The starting design is an antibody Fv directed at the putative DNA-binding transcriptional regulator AlpA from Actinomycetes, and it has no reliably modelled position on that target. Nothing here has been made or assayed: all structures and binding effects are predictions.

Target sequence: MAAATKSRPRPGYANTDQAAAYLGVAKQTLANWRSTGRGPKFSRRGRVVRYRWADLDAWMAGEQR

Starting design: VH: QVQLQQSGPELVRPGASVKISCKASGYNFDLIQFNWVKQRPGQGLEWIGWIFPYYDYAKYNEKFKGKATLTVDKSSSTAFMQLSSLTSEDSAVYFCATRKYSSLEYWGQGTTVTVSS VL: DIVMTQAAFSNPVTLGTSASISCRSSKSLHYSDVNTQLYWYLQRPGQSPQLLIYRISKRASGVPDRFSGSGSGTDFALRISRVEAEDVGVYYCGQSLFGRPTFGTGTKLELK

This is the structural model for those sequences.
Amino acid sequence: MAAATKSRPRPGYANTDQAAAYLGVAKQTLANWRSTGRGPKFSRRGRVVRYRWADLDAWMAGEQR
Amino acid sequence: QVQLQQSGPELVRPGASVKISCKASGYNFDLIQFNWVKQRPGQGLEWIGWIFPYYDYAKYNEKFKGKATLTVDKSSSTAFMQLSSLTSEDSAVYFCATRKYSSLEYWGQGTTVTVSS
Amino acid sequence: DIVMTQAAFSNPVTLGTSASISCRSSKSLHYSDVNTQLYWYLQRPGQSPQLLIYRISKRASGVPDRFSGSGSGTDFALRISRVEAEDVGVYYCGQSLFGRPTFGTGTKLELK
Repeated sequence: MAAATKSRPRPGYANTDQAAAYLGVAKQTLANWRSTGRGPKFSRRGRVVRYRWADLDAWMAGEQR
Repeated sequence: QVQLQQSGPELVRPGASVKISCKASGYNFDLIQFNWVKQRPGQGLEWIGWIFPYYDYAKYNEKFKGKATLTVDKSSSTAFMQLSSLTSEDSAVYFCATRKYSSLEYWGQGTTVTVSS
Repeated sequence: DIVMTQAAFSNPVTLGTSASISCRSSKSLHYSDVNTQLYWYLQRPGQSPQLLIYRISKRASGVPDRFSGSGSGTDFALRISRVEAEDVGVYYCGQSLFGRPTFGTGTKLELK
């Protein structure tokens, strides 16, 4: 039961540094996943890559099973 | 360099709760994943869970769900773990550690919790 | 859950000789493009764990080159050449695949 952890408003997106820290993987791993169609969903705005926090959560939950 | 300073030792009675702290300095609190690890006397390391302050999200080892509660306070750069309904099995040293890259690289000094009647 | 298994004690060694510590995981630690997240820690008496090796074989900063790691899949080893007195302690392997760390039970390095 994780009920005592307080939910707070979340930014909608993580940058690559935050996503890598959150997932516990190297930034290069995320880059490799993006180029091979693997890993969590991401979006691009110009040259900037970003990840929705919900998509990072979903990916981690799927990999836990 | 990253430093993790944990709160001092606790002597508590069975059935009580205890809240221990881990204050971080030396890098961006929002990028720290705080992990908590239990070590009973003469025994190995057991992962309890982690909390990621920026997203305010905690992931728990199933064994510790209902026992441990992880929180953070960004204003003081401090992570907390509360242990509830204490029994003698909870007597241990508890470490906080940060995940950097993909390993637990920096460790606090440990907080000894002793549960005795 | 990925169970990490170690023997409780190493074969006793003499100062200046080599030691080898084994670690086995209950399932393969290989995953796609991810470097295998296999670690070695040393815990000296009365101290916090210290990271020695990450990604199977990479030495953490400040760790002497007499420590080396190897292995793949489910079988991993830490080798310590020229064992010194400061190397005495308990060695833990660990893994963090998918952000869920588990540790081996620890192997105590014994000197003769």

Numbering is sequential along each chain. H: and L: mark the heavy and light chains, and unprefixed residues belong to the target. Each candidate is built from, and compared with, the template, the best design so far.

## Candidate 1

H:tyrosine 55 to arginine, in CDR-H2, comes with H:serine 103 to glycine, in CDR-H3. Neither original residue has assignable contacts. The pair outperforms the start in silico and becomes the template. H:Arg55 lies against Tyr22 and Trp53, hydrogen-bonds to Tyr22 and forms a salt bridge with Asp57. Its long, cationic side chain plausibly suits this aromatic patch bordered by an acid, although H:Gly103 may contribute without lasting contact.

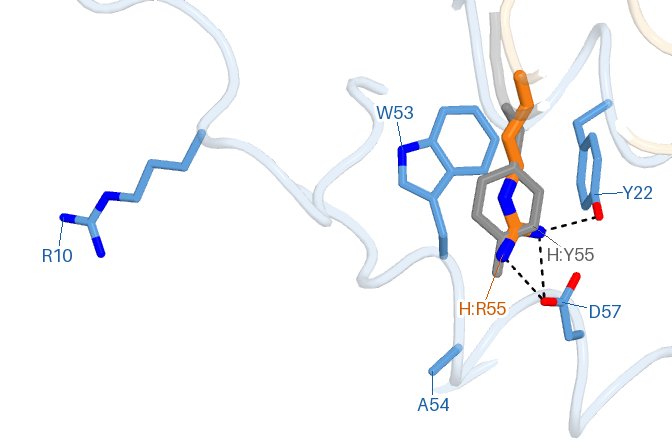
H:tyrosine 55 to arginine near Tyr22, Trp53 and Asp57, with the old side chain gray, the new one orange and target residues blue. These views use one predicted model apiece and draw its polar contacts as dashes; the discussion ignores those that don't recur across predictions.

## Candidate 2

The replacements are H:arginine 55 to proline, H:tyrosine 101 to arginine, L:valine 34 to threonine and L:leucine 97 to aspartate. H:Arg55 holds the Asp57 bridge, H:Tyr101 covers Val25 and Ala26, L:Val34 meets Asn32, and L:Leu97 has no regular partner. This candidate underperforms badly in silico. No dependable binding mode emerges; the missing salt bridge is one possible cause.

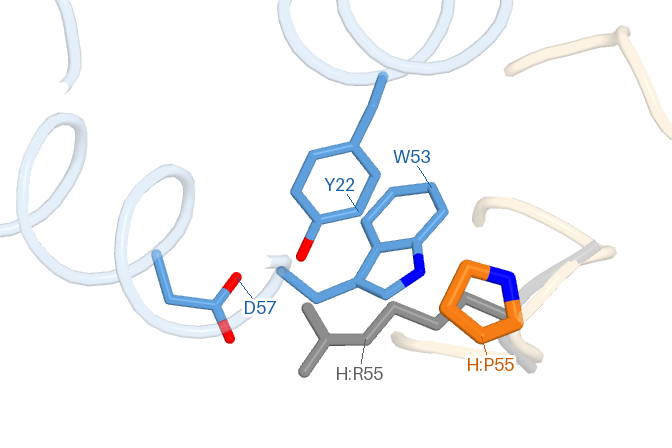
H:arginine 55 to proline, overlaid on the template's pose, with Tyr22, Trp53 and Asp57.

## Candidate 3

H:arginine 55 to alanine alters the same anchor, while L:asparagine 35 to histidine changes a contact with Thr29. The combination is predicted to be strongly deleterious. Its placement is uncertain, perhaps because a methyl group can neither reach Asp57 nor hydrogen-bond to Tyr22.

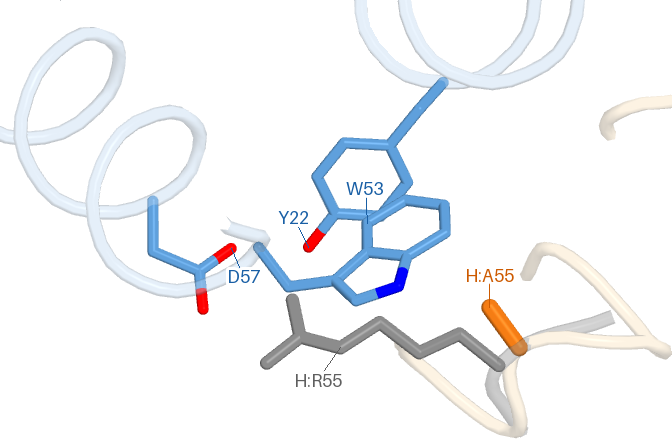
H:arginine 55 to alanine, superposed on the template's pose, beside Tyr22, Trp53 and Asp57.

## Candidate 4

H:phenylalanine 52 to leucine changes a ring resting against Ala21, Tyr22 and Trp53, and L:phenylalanine 98 to tryptophan changes one against Trp59. In silico, the pair underperforms by a wide margin. It finds no settled orientation. Both sites stay hydrophobic, so shape may matter at either.

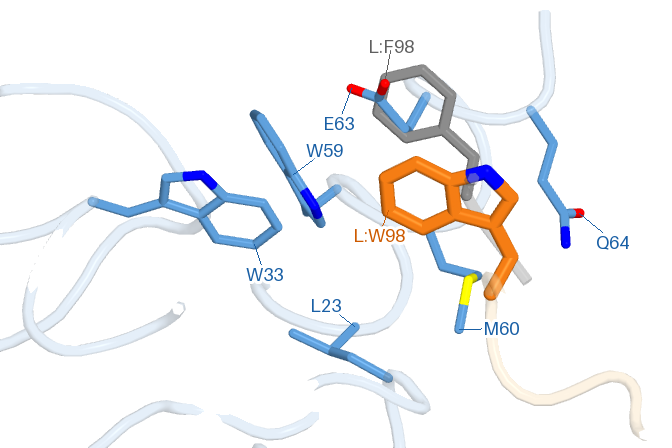
L:phenylalanine 98 to tryptophan near Trp33, Trp59 and Met60.

## Candidate 5

H:arginine 55 to alanine, at the Asp57 bridge, is now paired with L:valine 34 to isoleucine, beside Asn32. The predicted effect is deleterious. Again the complex is poorly defined, and the replacement shared with candidate 3 casts suspicion on losing the arginine.

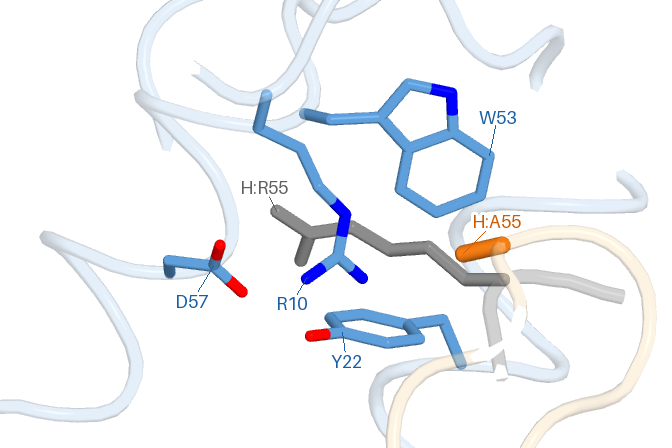
H:arginine 55 to alanine with Tyr22, Trp53 and Asp57.

## Candidate 6

CDR-L3 receives L:leucine 97 to tyrosine, at a position without persistent contact, and L:phenylalanine 98 to proline, at the Trp59 contact. The candidate underperforms in silico. It cannot be placed reliably; proline removes an aromatic face and constrains the backbone, either of which could disturb the loop.

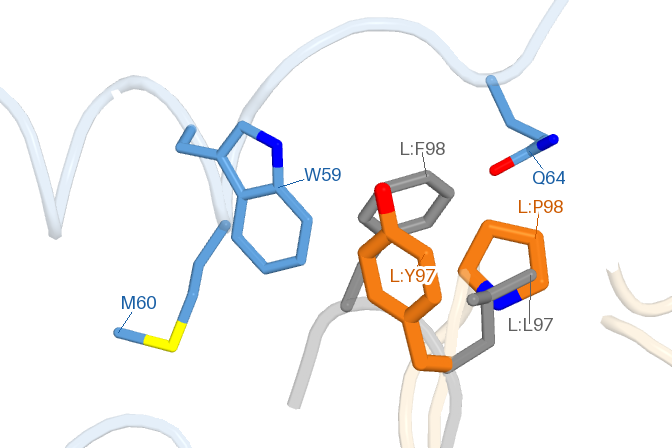
L:leucine 97 to tyrosine and L:phenylalanine 98 to proline on the template's pose, near Trp59, Met60 and Gln64.

## Candidate 7

H:arginine 55 to proline is made alone, at the residue engaging Tyr22, Trp53 and Asp57. It is predicted to be severely deleterious. This replacement suffices to leave the binding mode unresolved, probably through lost charge and hydrogen bonding, though backbone strain may add to it.

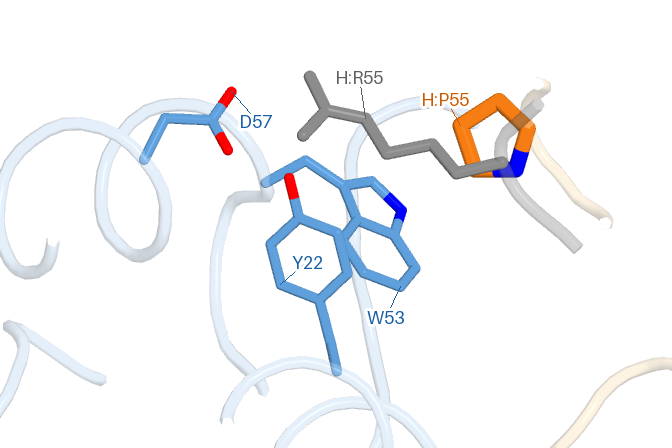
H:arginine 55 to proline, placed in the template's pose, facing Tyr22, Trp53 and Asp57.

## Candidate 8

H:arginine 99 to threonine and H:lysine 100 to asparagine accompany L:arginine 55 to isoleucine and L:phenylalanine 98 to isoleucine. H:Arg99 hydrogen-bonds to the Gly24 backbone, H:Lys100 grazes Gly24, L:Arg55 brushes Ala26 and Thr29, and L:Phe98 meets Trp59. Together the replacements underperform in silico. No clear arrangement results; threonine may be too short to reach Gly24, but the effects cannot be separated.

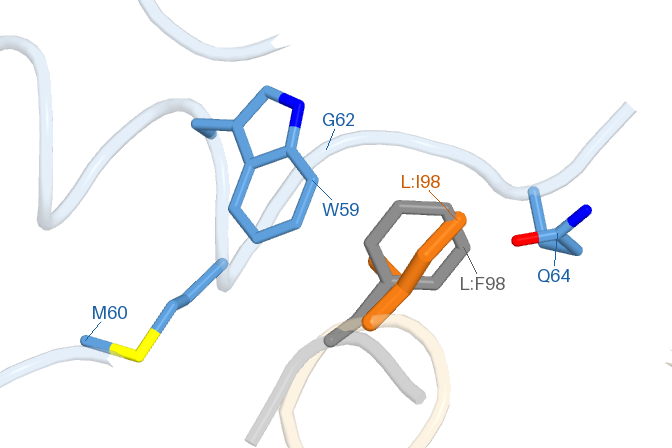
L:phenylalanine 98 to isoleucine, overlaid on the template's pose, near Trp59, Met60 and Gly62.

## Candidate 9

This candidate combines H:leucine 31 to alanine, H:phenylalanine 52 to glutamate, L:tyrosine 31 to isoleucine and L:leucine 97 to arginine. H:Leu31 touches Gln18, H:Phe52 adjoins Ala21, Tyr22 and Trp53, and L:Leu97 has no stable partner. L:Tyr31 lies against Trp33, Arg38 and Trp59, with hydrogen bonds to Arg38 and Gly39. The set is predicted to be highly deleterious. Docking becomes ambiguous, plausibly because both chains lose rings and a charge enters a nonpolar patch.

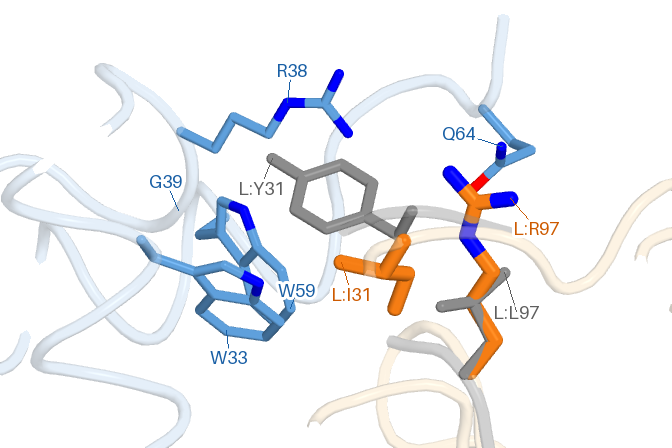
L:tyrosine 31 to isoleucine and L:leucine 97 to arginine on the template's pose, with Trp33, Arg38 and Trp59.

## Candidate 10

L:arginine 55 to asparagine shortens a CDR-L2 residue that only skims Ala26 and Thr29. The replacement is predicted to be beneficial and enters the template. L:Asn55 makes no lasting contact, but the Fv repositions. L:Tyr31 leaves Trp33 and Gly39 to hydrogen-bond with the Gly62 backbone, L:Phe98 gains Ala61, and H:Arg99 loses its Gly24 hydrogen bond. The benefit therefore seems indirect.

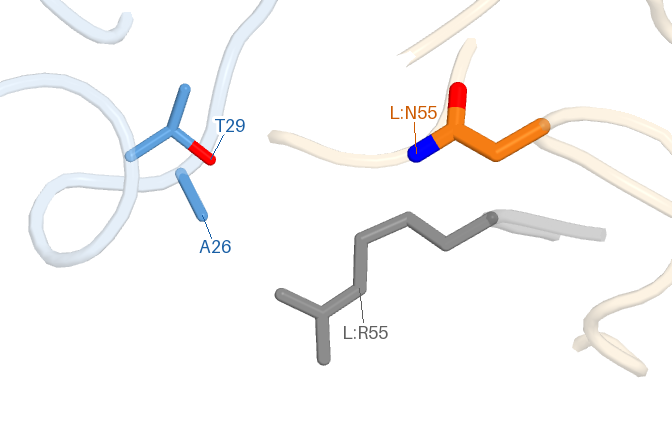
L:arginine 55 to asparagine near Ala26 and Thr29.

## Candidate 11

H:glutamine 33 to valine changes a residue hydrogen-bonded to the Tyr22 backbone, and L:glutamine 37 to glutamate changes one lightly touching Leu23, Gly24 and Val25. The pair underperforms in silico. In an altered orientation, H:Val33 meets Ala21, while L:Glu37 contacts Val25 and hydrogen-bonds to Thr29. L:Tyr31 trades Gly62 for Trp33, Arg38 and Trp59, and H:Phe52 leaves Ala21. The gains apparently do not repay the lost backbone hydrogen bonds.

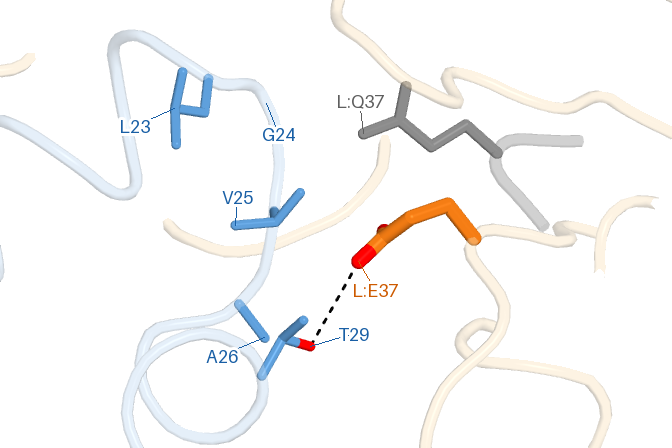
L:glutamine 37 to glutamate beside Gly24, Val25 and Thr29.

## Candidate 12

H:arginine 55 to glycine and H:tyrosine 101 to leucine join L:tyrosine 31 to glycine and L:aspartate 33 to leucine. The original residues respectively bridge to Asp57, cover Val25 and Ala26, bond to Gly62, and graze Trp33 and Arg38. The prediction is strongly deleterious. As the Fv moves, H:Leu101 meets Gly24 and Val25, L:Leu33 reaches Trp33, Trp59 and Glu63, and H:Tyr57 hydrogen-bonds to Asp57. The glycines contribute almost no contact, a loss that the new interactions seem unable to offset.

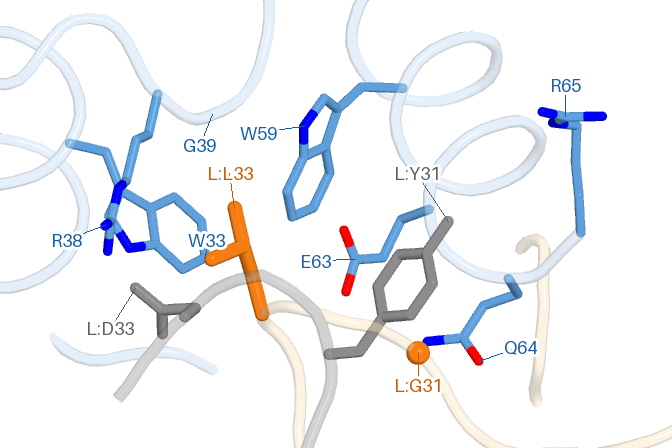
L:aspartate 33 to leucine and L:tyrosine 31 to glycine near Trp33, Trp59 and Glu63.

## Candidate 13

The sole replacement is L:leucine 97 to glutamine, where leucine has no consistent target contact. It underperforms markedly in silico. Glutamine finds no partner either, yet the Fv reorients: H:Gln33 gains a bond to the Ala21 backbone, while H:Arg55 loses its bond to Tyr22. Local contacts do not explain this; leucine may support the loop's shape.

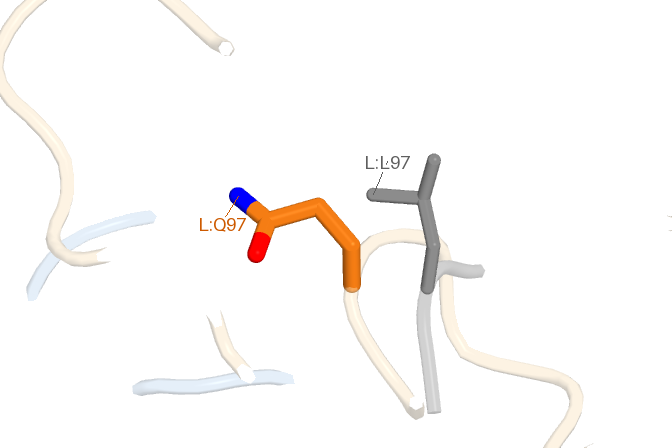
L:leucine 97 to glutamine, with the old binder overlaid on the new pose and no target residue near enough to draw.

## Candidate 14

H:leucine 31 to tryptophan and H:arginine 55 to lysine come with L:tyrosine 31 to tryptophan and L:glycine 99 to valine. H:Leu31 contacts Asp17, Gln18 and Ala21, H:Arg55 bridges to Asp57, L:Tyr31 bonds to Gly62, and L:Gly99 brushes Met60. The candidate falls far behind the template in silico. Its position is indeterminate. Added bulk may crowd the interface, and lysine keeps the charge but lacks arginine's flat hydrogen-bonding group.

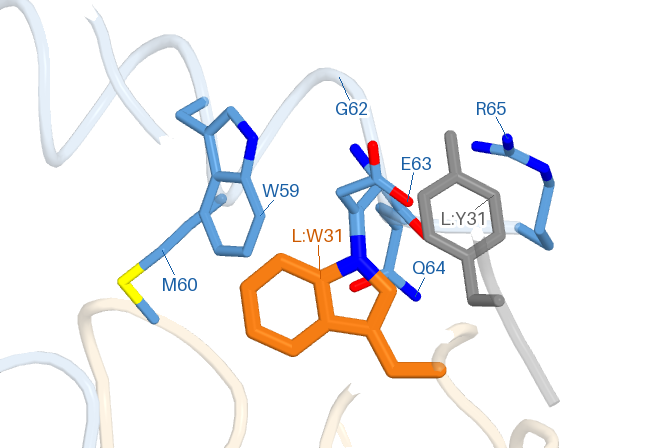
L:tyrosine 31 to tryptophan near Trp59, Gly62 and Arg65.

## Candidate 15

H:asparagine 28 to aspartate alters a position with no regular contact, and L:phenylalanine 98 to tyrosine alters a ring against Ala61 and Gly62. The pair outperforms the template in silico and replaces it. L:Tyr98 lies against Met60 and Arg65, and L:Tyr31 gains Trp59. A hydroxylated ring may suit this partly polar C-terminal surface, although H:Asp28, still without a partner, could share the credit.

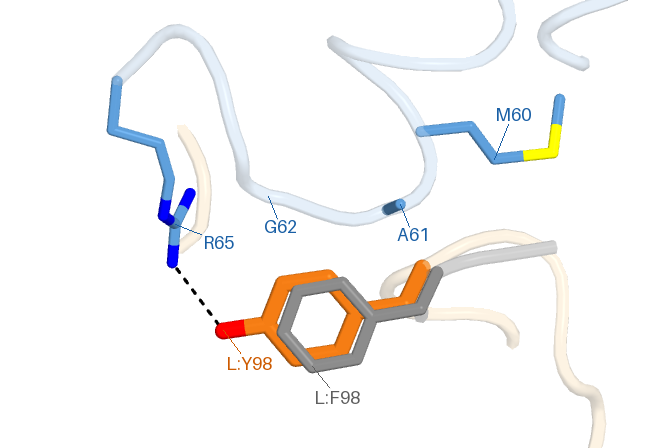
L:phenylalanine 98 to tyrosine with Met60, Ala61, Gly62 and Arg65.

## Candidate 16

L:tyrosine 31 to asparagine changes a residue that now touches Trp33, Trp59 and Arg65 and hydrogen-bonds to the Trp59 backbone. The predicted effect is sharply deleterious. The Fv settles differently, with H:Tyr101 gaining Ala20 and L:Asn31 merely grazing Arg38. A short amide probably cannot supply tyrosine's combination of surface and reach.

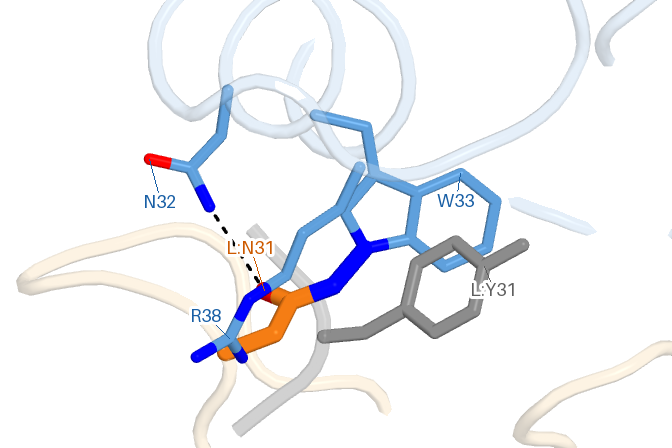
L:tyrosine 31 to asparagine, with the old binder on the new pose, near Asn32, Trp33 and Arg38.

## Candidate 17

H:leucine 31 to isoleucine and H:tyrosine 54 to phenylalanine accompany L:serine 32 to asparagine and L:tyrosine 98 to aspartate. H:Leu31 meets Asp17 and Gln18, H:Tyr54 meets Gln18 and Trp53, L:Ser32 touches Trp33, and L:Tyr98 adjoins Met60 and Arg65. In silico, the set underperforms heavily. No trustworthy complex forms. Putting an acid in place of the ring beside Met60 is the most drastic change, but is not isolated.

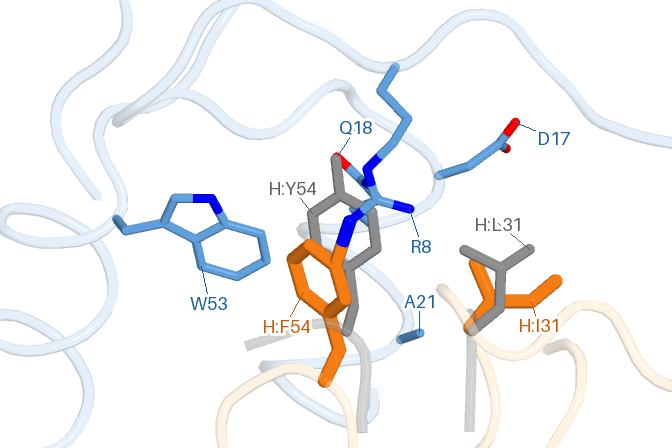
H:leucine 31 to isoleucine and H:tyrosine 54 to phenylalanine near Asp17, Gln18 and Trp53.

## Candidate 18

H:proline 53 to alanine and H:serine 102 to threonine join L:valine 34 to glycine and L:asparagine 55 to arginine, which restores the starting residue. Only L:Val34 touches the target, faintly, at Thr29 and Trp33. The combination is predicted to be beneficial and is retained. None of the new residues makes sustained contact, but L:Asp33 gains a hydrogen bond to Trp33, perhaps because the adjacent glycine frees the loop. Arginine's return suggests that the earlier advantage of asparagine may depend on context.

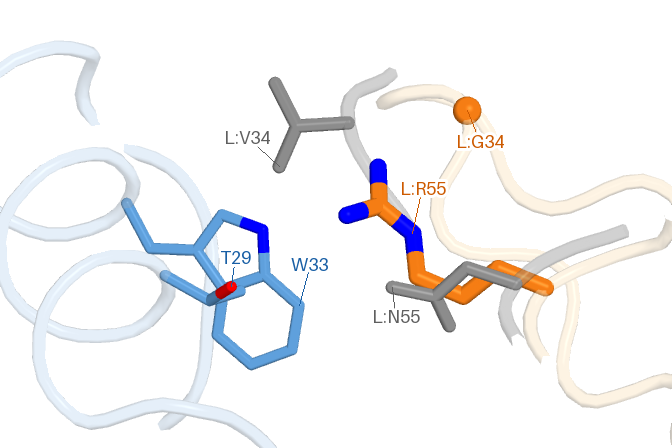
L:valine 34 to glycine and L:asparagine 55 to arginine near Thr29 and Trp33.

## What the predictions favor

Candidate 18 is the best design overall, far outperforming the start in silico with a moderately confident interface. It carries H:Asp28, H:Ala53, H:Arg55, H:Thr102, H:Gly103, L:Gly34 and L:Tyr98.

Final design: VH: QVQLQQSGPELVRPGASVKISCKASGYDFDLIQFNWVKQRPGQGLEWIGWIFAYRDYAKYNEKFKGKATLTVDKSSSTAFMQLSSLTSEDSAVYFCATRKYTGLEYWGQGTTVTVSS VL: DIVMTQAAFSNPVTLGTSASISCRSSKSLHYSDGNTQLYWYLQRPGQSPQLLIYRISKRASGVPDRFSGSGSGTDFALRISRVEAEDVGVYYCGQSLYGRPTFGTGTKLELK

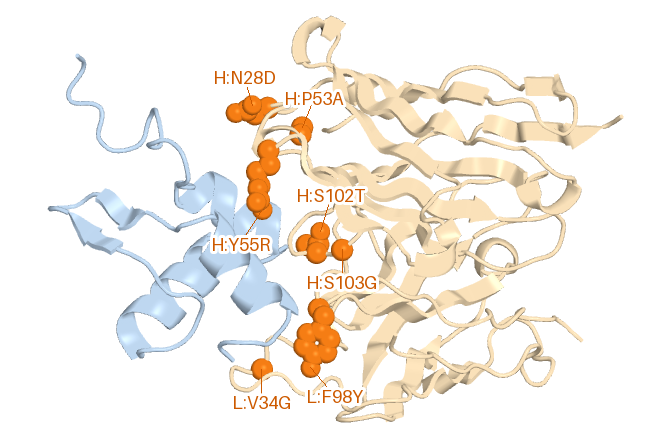
The final complex, with the target pale blue, the binder pale orange and side chains that differ from the start as orange spheres.

The predictions favor an aromatic CDR-H2 around the target's helical Tyr22 and Trp53. H:Trp50, H:Phe52, H:Tyr54 and H:Tyr57 supply the rings, and H:Arg55 adds a hydrogen bond to Tyr22 and a salt bridge to Asp57. Alongside, H:Leu31 meets Asp17 and Gln18. The exposed backbone from Tyr22 to Gly24 takes long polar side chains, H:Gln33, H:Arg99 and L:Gln37, while H:Tyr101 covers Val25 and Ala26.

On the light chain, the models prefer tyrosines: L:Tyr31 against Trp33 and Arg65, and L:Tyr98 against Ala61 and Gly62. L:Asp33 hydrogen-bonds to Trp33, and the L:Leu97 backbone to Arg65.

The clearest changes to avoid, each predicted to be strongly deleterious alone, are proline at H:55, asparagine at L:31 and glutamine at L:97. Every other replacement of H:Arg55, L:Tyr31 or L:Leu97 also underperforms in silico, as does exchanging H:Phe52 for a nonaromatic residue, though always in combination with other changes.